Scientist: The target is sex-regulated protein janus-B: MASLSTIKDVDIDPSGVFKYILIEATDKATRESKMIVRGYGKCPYHADILDSVKEKETKDSKFKCVGGGRINHDNDNKKILVYGYSVGYGKADHQITVDILKKDYPEYKIEFSDEGY

The starting antibody Fv, numbered sequentially along each chain, is: VH: EVQLQESGPSLVKPSQTLSLTCSVTGDSVDSELWSWIRKFPGNKLEYMGYINNVGNTEYHPSLKSRISITRDTSKNQHYLQLSSVTTEDTATYYCANNLFEYWGEGTLVTVSA VL: DIVLTQSPATLSVTPGDSVSLSCRASQSVDRDVHWYQQKSHESPRLLIKYASKLASGIPSRFSGSGSGTDFTLSINSVETEDFGMYFCQQVYNLPLTFGGGTKLEIK

Predicted starting complex, target first:
Amino acid sequence: MASLSTIKDVDIDPSGVFKYILIEATDKATRESKMIVRGYGKCPYHADILDSVKEKETKDSKFKCVGGGRINHDNDNKKILVYGYSVGYGKADHQITVDILKKDYPEYKIEFSDEGY
Amino acid sequence: EVQLQESGPSLVKPSQTLSLTCSVTGDSVDSELWSWIRKFPGNKLEYMGYINNVGNTEYHPSLKSRISITRDTSKNQHYLQLSSVTTEDTATYYCANNLFEYWGEGTLVTVSA
Amino acid sequence: DIVLTQSPATLSVTPGDSVSLSCRASQSVDRDVHWYQQKSHESPRLLIKYASKLASGIPSRFSGSGSGTDFTLSINSVETEDFGMYFCQQVYNLPLTFGGGTKLEIK
């Protein structure tokens, strides 16, 4: 059966501004977990993103949203900004999201903003 | 159907801590994000903060030195504490769910010497 | 903080009139605006979510529009139960903020 290693750490739209969530993925058998990033412009709500992940990912893991926000993916300039929050799930720890994104986008300038604080 | 109900004292003295309870029925308190909002005299609404499904909180910057939002999943309740109150904290206090579809009835708290 | 300015402060109408209420944000909030009705001695009631989506159980005479900084709540053919306060709220960024409200009252 699938392990956590078969679940991508990052799956986000290739460009644009879209909602994102930070997810704790937990292997049901081993109880090991990792944080993963998902974000899609076609999802009008943060909950839609979680539903999509639960539908298409392995049933050998459980997925818990631990916060959300927005990503501005400026592919042309190799920049990503992580910011905002989710009405339904609250603000993600955007530093965790940035650290995960840096592994998949090593050439990018990746930052977060906690505007409003 | 989700129902919310605020409870707590209606009169609090200055410098004391205001403590309110929101009782939730029809949903689990650890499955959603829960908010506190207050309405001042003169119809001004202020979003105070939330506790989310994993227990993380975010507070209005003007309140964060004095506010605490907590929960008790076994009682299906969440709580607001606001310390060092003044007469300017006199307001009707509401709890609400994550999408603001369900609001409690509100409870008026008067801060008066 | 994102400031929401509602206008007019008070709107006096006769039942059957159609009205529009304005909410202007101090910066772009995309479509992340909700509208509420609050009658005397009642809790806020969600009418419109995300600028234009009618909330569950809300009559179709209510509608919303706008994006960016300018938002409108419209009531087609006001009914006697519609009189009360109307608030907009931005849910784009923390801290969440409300407008100052518009009072809809009988002429």

Colleague: All the structures and changes in binding we discuss are computed predictions, not measurements.

Scientist: With H: for the heavy chain, L: for the light chain and no prefix for the target, what does H:p.Asn52Ser in CDR-H2 do?

Colleague: Predicted binding is essentially unchanged, so the starting design remains the parent sequence. H:Asn52 hydrogen-bonds to the Tyr89 backbone, whereas the shorter serine only grazes that residue. A new backbone hydrogen bond between L:Leu94 and Gly116 may offset the loss.

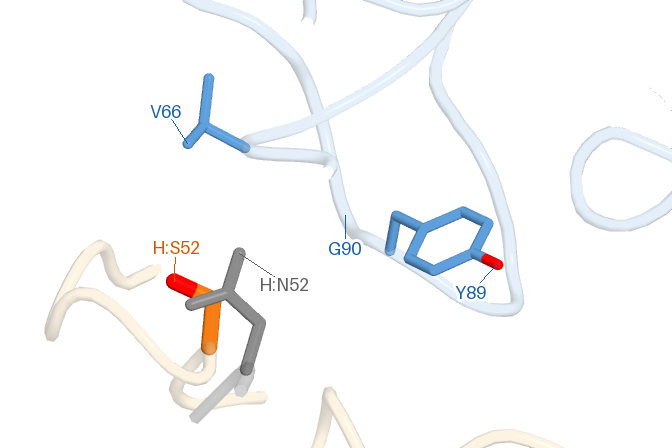
H:p.Asn52Ser near Val66, Tyr89 and Gly90, with the old side chain gray, the new one orange and target residues blue. Only one of the repeated predictions is pictured each time, with dashes for its possible hydrogen bonds; the discussion ignores those that don't recur across predictions.

Scientist: What about L:p.Val91Trp in CDR-L3?

Colleague: It is predicted to weaken binding greatly. L:Val91 rests against Val87 while its backbone hydrogen-bonds to Tyr85. With tryptophan, the antibody cannot be placed reliably on the target, perhaps because the ring is too bulky for this spot.

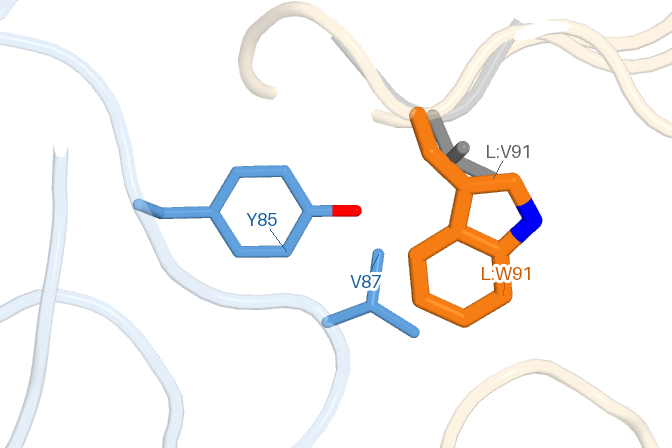
L:p.Val91Trp laid onto the parent's pose, with Tyr85 and Val87.

Scientist: And H:p.Val54Ala in CDR-H2?

Colleague: The predicted effect is negative. H:Val54 leans against Lys64, on a target strand, and alanine keeps no consistent contact. Valine's branches probably supply the reach needed to meet lysine's hydrocarbon stem.

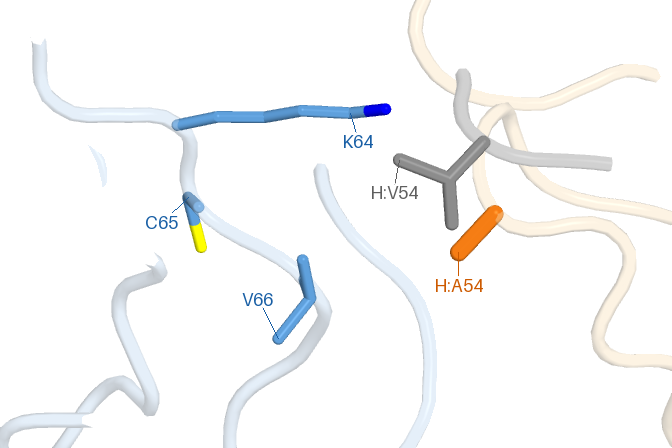
H:p.Val54Ala beside Lys64, Cys65 and Val66.

Scientist: How does H:p.Asn53Gln in CDR-H2 fare together with L:p.Asn93Trp in CDR-L3?

Colleague: The pair makes a better predicted binder and becomes the parent sequence. H:Asn53 only brushes Cys65, but the longer glutamine hydrogen-bonds to the Gly88 backbone and lies against Tyr89. L:Asn93 trades its hydrogen bond to the Glu115 backbone for tryptophan's broad contact with Glu115, Gly116 and Tyr117. Meanwhile, Arg70 loses its salt bridge to L:Asp30 and its contact with L:Tyr92. The added surface may outweigh those losses, though neither replacement can take the credit alone.

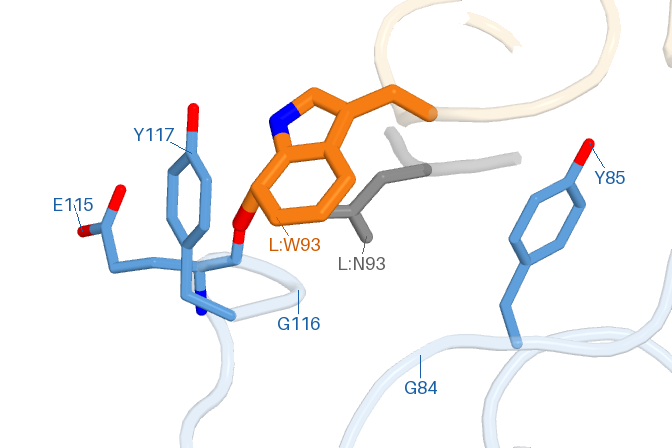
L:p.Asn93Trp with Gly84, Tyr85, Glu115, Gly116 and Tyr117.

Scientist: What happens with H:p.Tyr50Arg in CDR-H2 plus L:p.Tyr92Phe in CDR-L3?

Colleague: The predicted effect is strongly negative. In the parent sequence, H:Tyr50 covers Gly90 and hydrogen-bonds to the Lys91 backbone, while L:Tyr92 only skims Arg70 and Tyr85. The variant has no dependable binding arrangement. Arginine near Lys91 could be repelled, but this round cannot separate that from the loss of the L:Tyr92 hydroxyl.

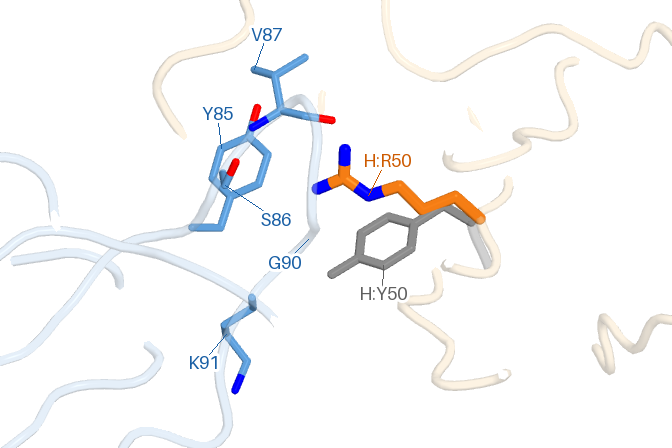
H:p.Tyr50Arg laid onto the parent's pose, with Tyr85, Ser86, Val87, Gly90 and Lys91.

Scientist: What does L:p.Leu96Pro do in CDR-L3?

Colleague: It is predicted to strengthen binding greatly, and it is carried forward. Leucine sits against Tyr85, which proline hardly reaches, so direct contact does not explain the gain. Elsewhere, L:Tyr92 regains contact with Arg70 and hydrogen-bonds to Tyr83, while H:Asn98 loses a hydrogen bond to the Gly88 backbone. Proline restricts backbone motion and may hold the loop in a shape that presents its other residues well.

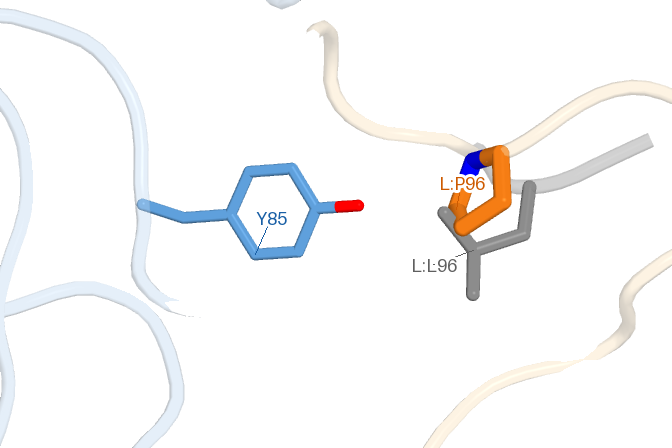
L:p.Leu96Pro next to Tyr85.

Scientist: How about H:p.Gln53Pro with L:p.Trp93Asn?

Colleague: That variant is a much poorer predicted binder. Proline, which cannot donate a hydrogen bond, loses glutamine's hold on Gly88 and Tyr89. L:Trp93 by now spans Tyr83, Gly116 and Tyr117, but asparagine meets only Gly116. The backbone hydrogen bond from L:Val91 to Tyr85 also goes. The L:Asp30 salt bridge to Arg70 returns and L:Leu94 reaches Lys91, apparently too little to compensate.

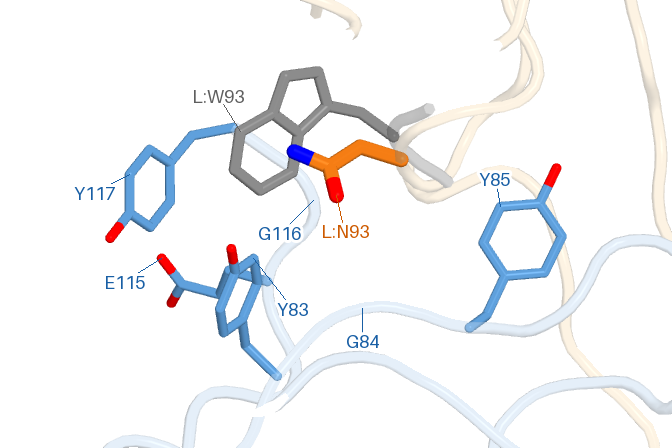
L:p.Trp93Asn with Tyr83, Gly84, Tyr85, Glu115, Gly116 and Tyr117.

Scientist: And H:p.Leu33Arg in CDR-H1?

Colleague: Binding is predicted to weaken sharply. H:Leu33 nestles against Gly88 and Tyr89 in a target loop, and with arginine the position of the antibody becomes uncertain. A long, charged side chain probably fits badly where a compact, nonpolar one lies.

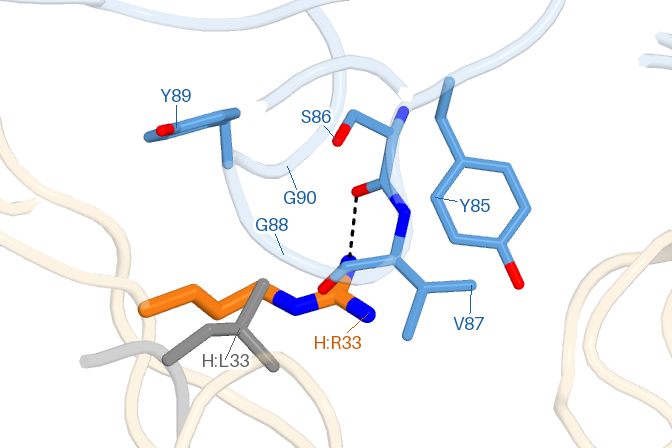
H:p.Leu33Arg with the target stretch from Tyr85 to Gly90.

Scientist: What comes of L:p.Tyr92Gly and L:p.Leu94Ala, both in CDR-L3?

Colleague: Together they have a large negative predicted effect. Glycine gives up tyrosine's close contact with Arg70 and its hydrogen bond to Tyr83. Alanine still meets Tyr85, as leucine does, and adds Tyr117. The heavy chain gains contacts too: H:Glu58 with Tyr117, H:Phe100 with Val87, and a hydrogen bond from H:Asn98 to the Gly88 backbone. The missing ring and a looser loop are plausible causes, but neither replacement is tested alone.

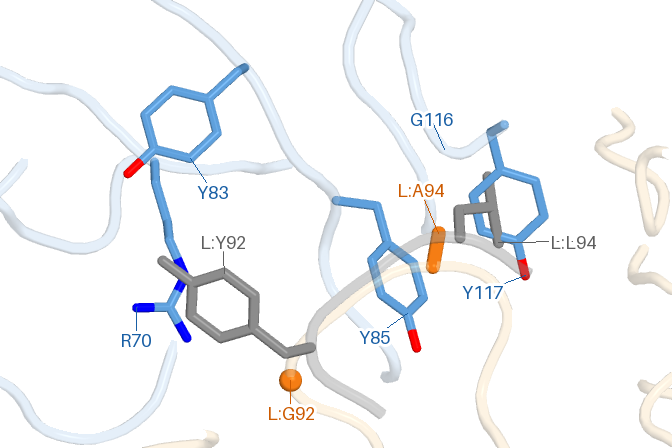
L:p.Leu94Ala and L:p.Tyr92Gly with Arg70, Tyr83, Tyr85, Gly116 and Tyr117.

Scientist: What about H:p.Asn98Ala in CDR-H3?

Colleague: The predicted effect is positive, and this becomes the parent sequence. Both residues sit against Gly88, so the contacts offer no clear explanation. Possibly alanine spares the cost of burying an amide that has no hydrogen bond to the target in the preceding design.

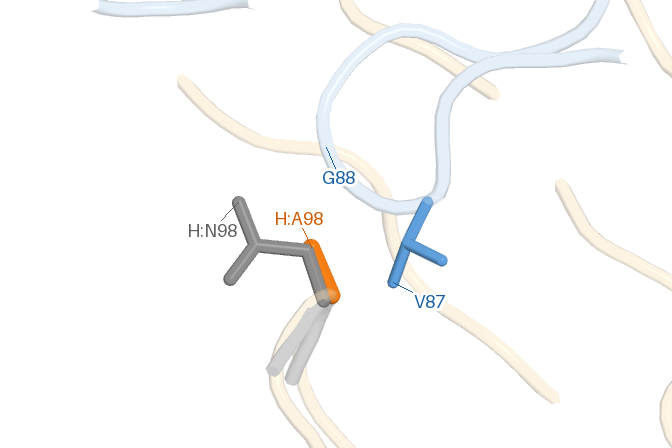
H:p.Asn98Ala beside Val87 and Gly88.

Scientist: How does H:p.Leu33Ile fare?

Colleague: It gives a far poorer predicted binder. Isoleucine touches Gly88 and Tyr89 just as leucine does, leaving the drop unexplained by contacts. It branches closer to the backbone, which may spoil the fit. Taken with the arginine result, this suggests that leucine's particular shape matters.

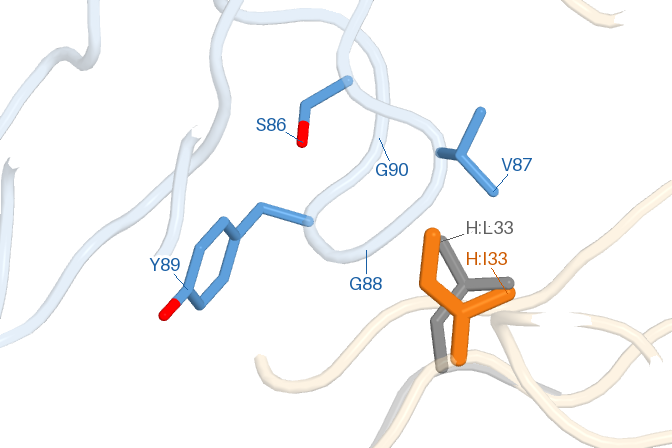
H:p.Leu33Ile with Ser86, Val87, Gly88, Tyr89 and Gly90.

Scientist: And L:p.Trp93His?

Colleague: The predicted effect is about neutral, and the parent sequence keeps tryptophan. Here tryptophan lies against Tyr83 and Gly116, while histidine turns to Tyr117, and L:Tyr92 loses its hydrogen bond to Tyr83. A smaller aromatic ring seems able to find comparable support in this corner of the target.

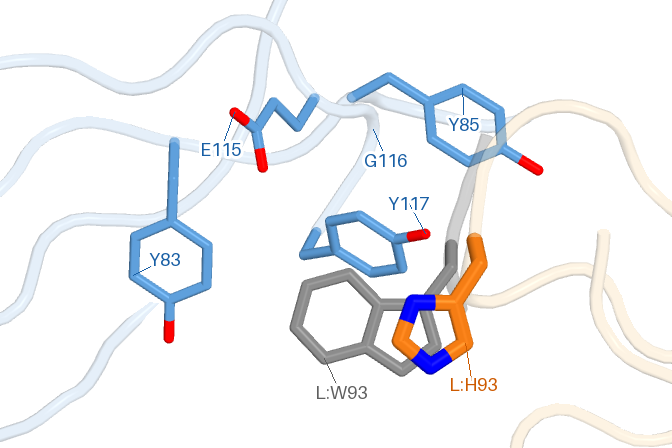
L:p.Trp93His with Tyr83, Tyr85, Glu115, Gly116 and Tyr117.

Scientist: What does L:p.Val91Met do?

Colleague: It is predicted to weaken binding. Methionine preserves both the backbone hydrogen bond to Tyr85 and the contact with Val87, but its neighbors L:Tyr92 and L:Trp93 lose their hold on Tyr83. The longer side chain may nudge the loop aside. As with tryptophan at this position, extra bulk looks unwelcome.

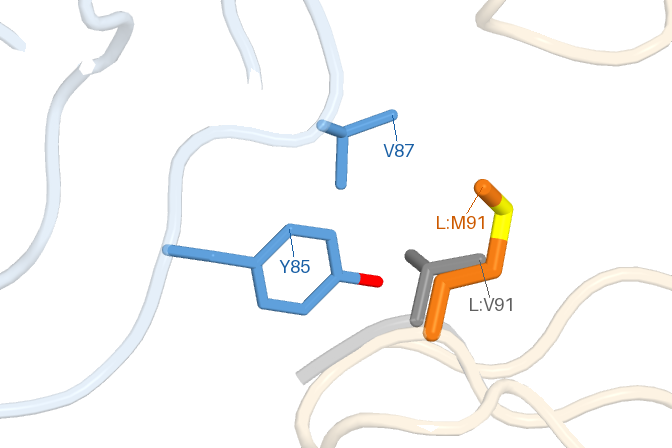
L:p.Val91Met next to Tyr85 and Val87.

Scientist: What happens when L:p.Asp32Asn in CDR-L1 is combined with L:p.Tyr92Arg?

Colleague: The predicted effect is heavily negative. L:Asp32 forms a salt bridge with Arg70, which the neutral asparagine scarcely contacts. The new arginine still lies against Arg70, but brings a like charge close and lacks tyrosine's hydrogen bond to Tyr83. Removing attraction while adding repulsion probably explains the result, although the share of each is unknown.

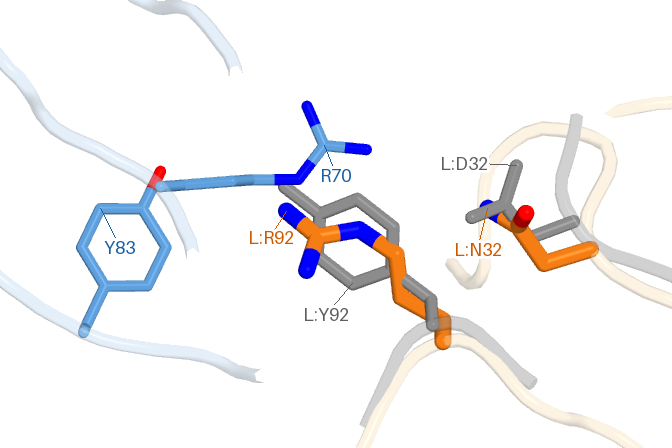
L:p.Tyr92Arg and L:p.Asp32Asn with Arg70 and Tyr83.

Scientist: And H:p.Tyr50Arg on its own?

Colleague: It is predicted to weaken binding severely. Tyrosine's contact with Gly90 and hydrogen bond to the Lys91 backbone give way to a complex that cannot be modelled with confidence. Arginine is therefore enough for a large drop in this parent sequence. It may account for the earlier paired result too, which leaves the effect of L:p.Tyr92Phe open.

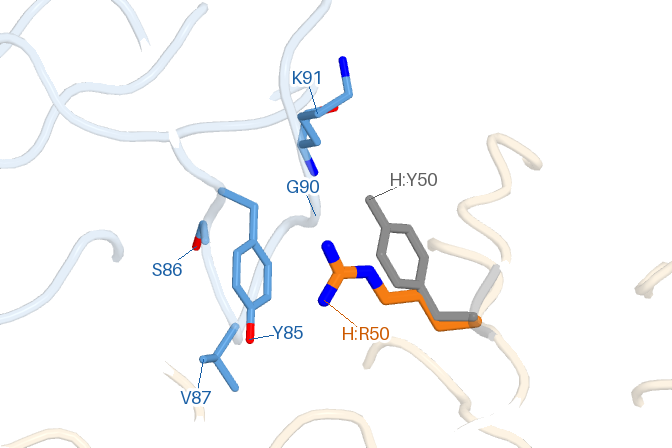
H:p.Tyr50Arg alone, laid onto the parent's pose, with Tyr85, Ser86, Val87, Gly90 and Lys91.

Scientist: How about L:p.Asp32Met with L:p.Pro96Trp?

Colleague: The result is a much poorer predicted binder. Methionine loses the Arg70 salt bridge and meets Tyr117 instead. Where proline only skirts Tyr85, tryptophan hydrogen-bonds to it and presses against both it and Val87. L:Tyr92 leaves Arg70 and Tyr83 for Tyr117 and a backbone hydrogen bond to Tyr85, and L:Tyr50 loses contact with Tyr45. The light chain appears to shift, and its new contacts seem not to repay the old ones. Either replacement could be responsible.

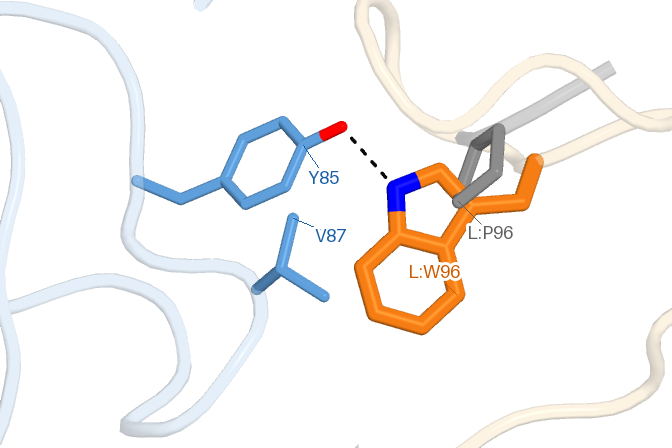
L:p.Pro96Trp beside Tyr85 and Val87.

Scientist: What does H:p.Asn52Asp do?

Colleague: Its predicted effect is negative. Aspartate lacks asparagine's hydrogen-bond donor, and the bond to the Tyr89 backbone disappears. H:Gln53 switches from the Gly88 backbone to those of Cys65 and Tyr89, while H:Leu33 comes away from Gly88 and Tyr89. Serine lost the same Tyr89 bond at no evident cost in the starting design, so the added charge or the disturbed neighbors are likelier causes.

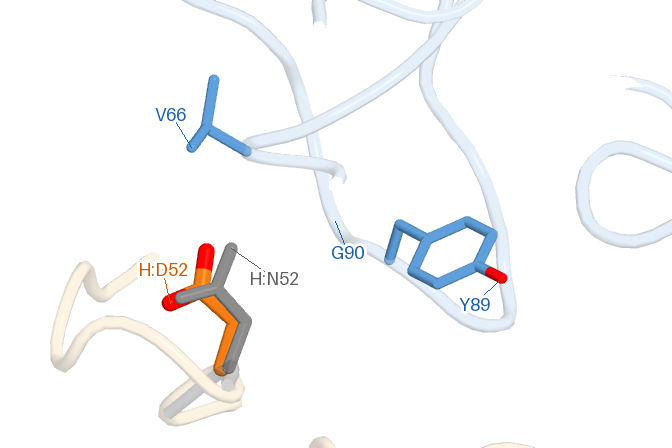
H:p.Asn52Asp near Val66, Tyr89 and Gly90.

Scientist: And H:p.Tyr50Asn?

Colleague: This replacement is predicted to weaken binding. Asparagine makes no lasting contact, losing both Gly90 and the Lys91 backbone, although H:Asn52 gains a hydrogen bond to the Val66 backbone. Since neither a short amide nor a long cation substitutes well, the site probably wants tyrosine's flat ring and its ability to hydrogen-bond at a distance.

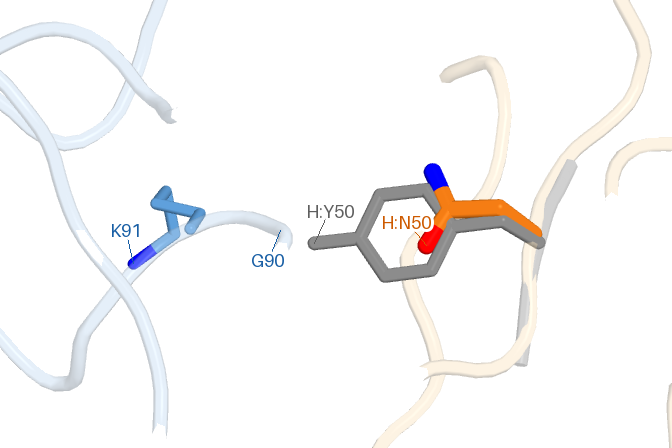
H:p.Tyr50Asn beside Gly90 and Lys91.

Scientist: Which design comes out best overall?

Colleague: The one carrying H:p.Asn53Gln, H:p.Asn98Ala, L:p.Asn93Trp and L:p.Leu96Pro. It is a far better predicted binder than the starting design, and its interface is modelled with confidence.

Its sequence is: VH: EVQLQESGPSLVKPSQTLSLTCSVTGDSVDSELWSWIRKFPGNKLEYMGYINQVGNTEYHPSLKSRISITRDTSKNQHYLQLSSVTTEDTATYYCANALFEYWGEGTLVTVSA VL: DIVLTQSPATLSVTPGDSVSLSCRASQSVDRDVHWYQQKSHESPRLLIKYASKLASGIPSRFSGSGSGTDFTLSINSVETEDFGMYFCQQVYWLPPTFGGGTKLEIK

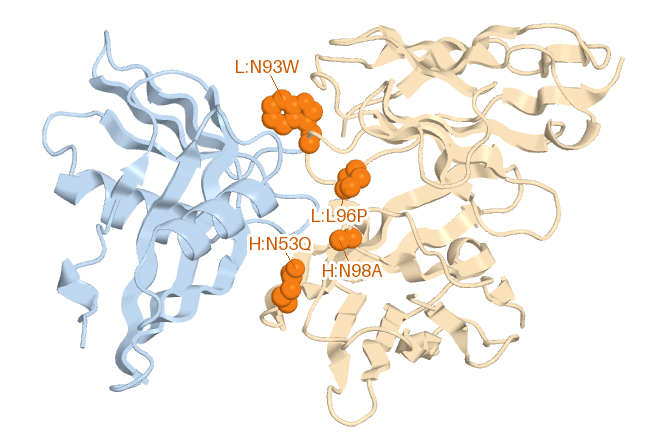
The whole final complex, with the target pale blue, the binder pale orange and side chains that differ from the start as orange spheres.

Scientist: So what does this target want from a binder?

Colleague: The predictions favor a close fit along the stretch from Tyr83 to Lys91, with support at Arg70. The heavy chain takes the glycine-rich part, with H:Leu33 and a small H:Ala98 against Gly88, and H:Tyr50 over Gly90. The exposed target backbone suits neutral hydrogen-bond donors such as H:Tyr50, H:Asn52 and H:Gln53, although serine is tolerated at H:52. H:Val54 supplies nonpolar reach to Lys64 and Val66.

In the light chain, they favor a compact L:Val91 against Val87, proline at L:96, and an aromatic ring at L:93, either tryptophan or histidine. Arg70 appears best served by acidic L:Asp32 and by L:Tyr92, which also bonds to Tyr83, though those positions are changed only in pairs. L:Leu94 against Tyr85 and L:Tyr50 against Tyr45 add further contact.

The predictions argue against arginine or isoleucine at H:33, arginine or asparagine at H:50, aspartate at H:52, alanine at H:54 and extra bulk at L:91, and probably against positive charge beside Arg70. Added contacts are not enough in themselves: the largest predicted gain from a lone replacement comes from a proline that hardly meets the target.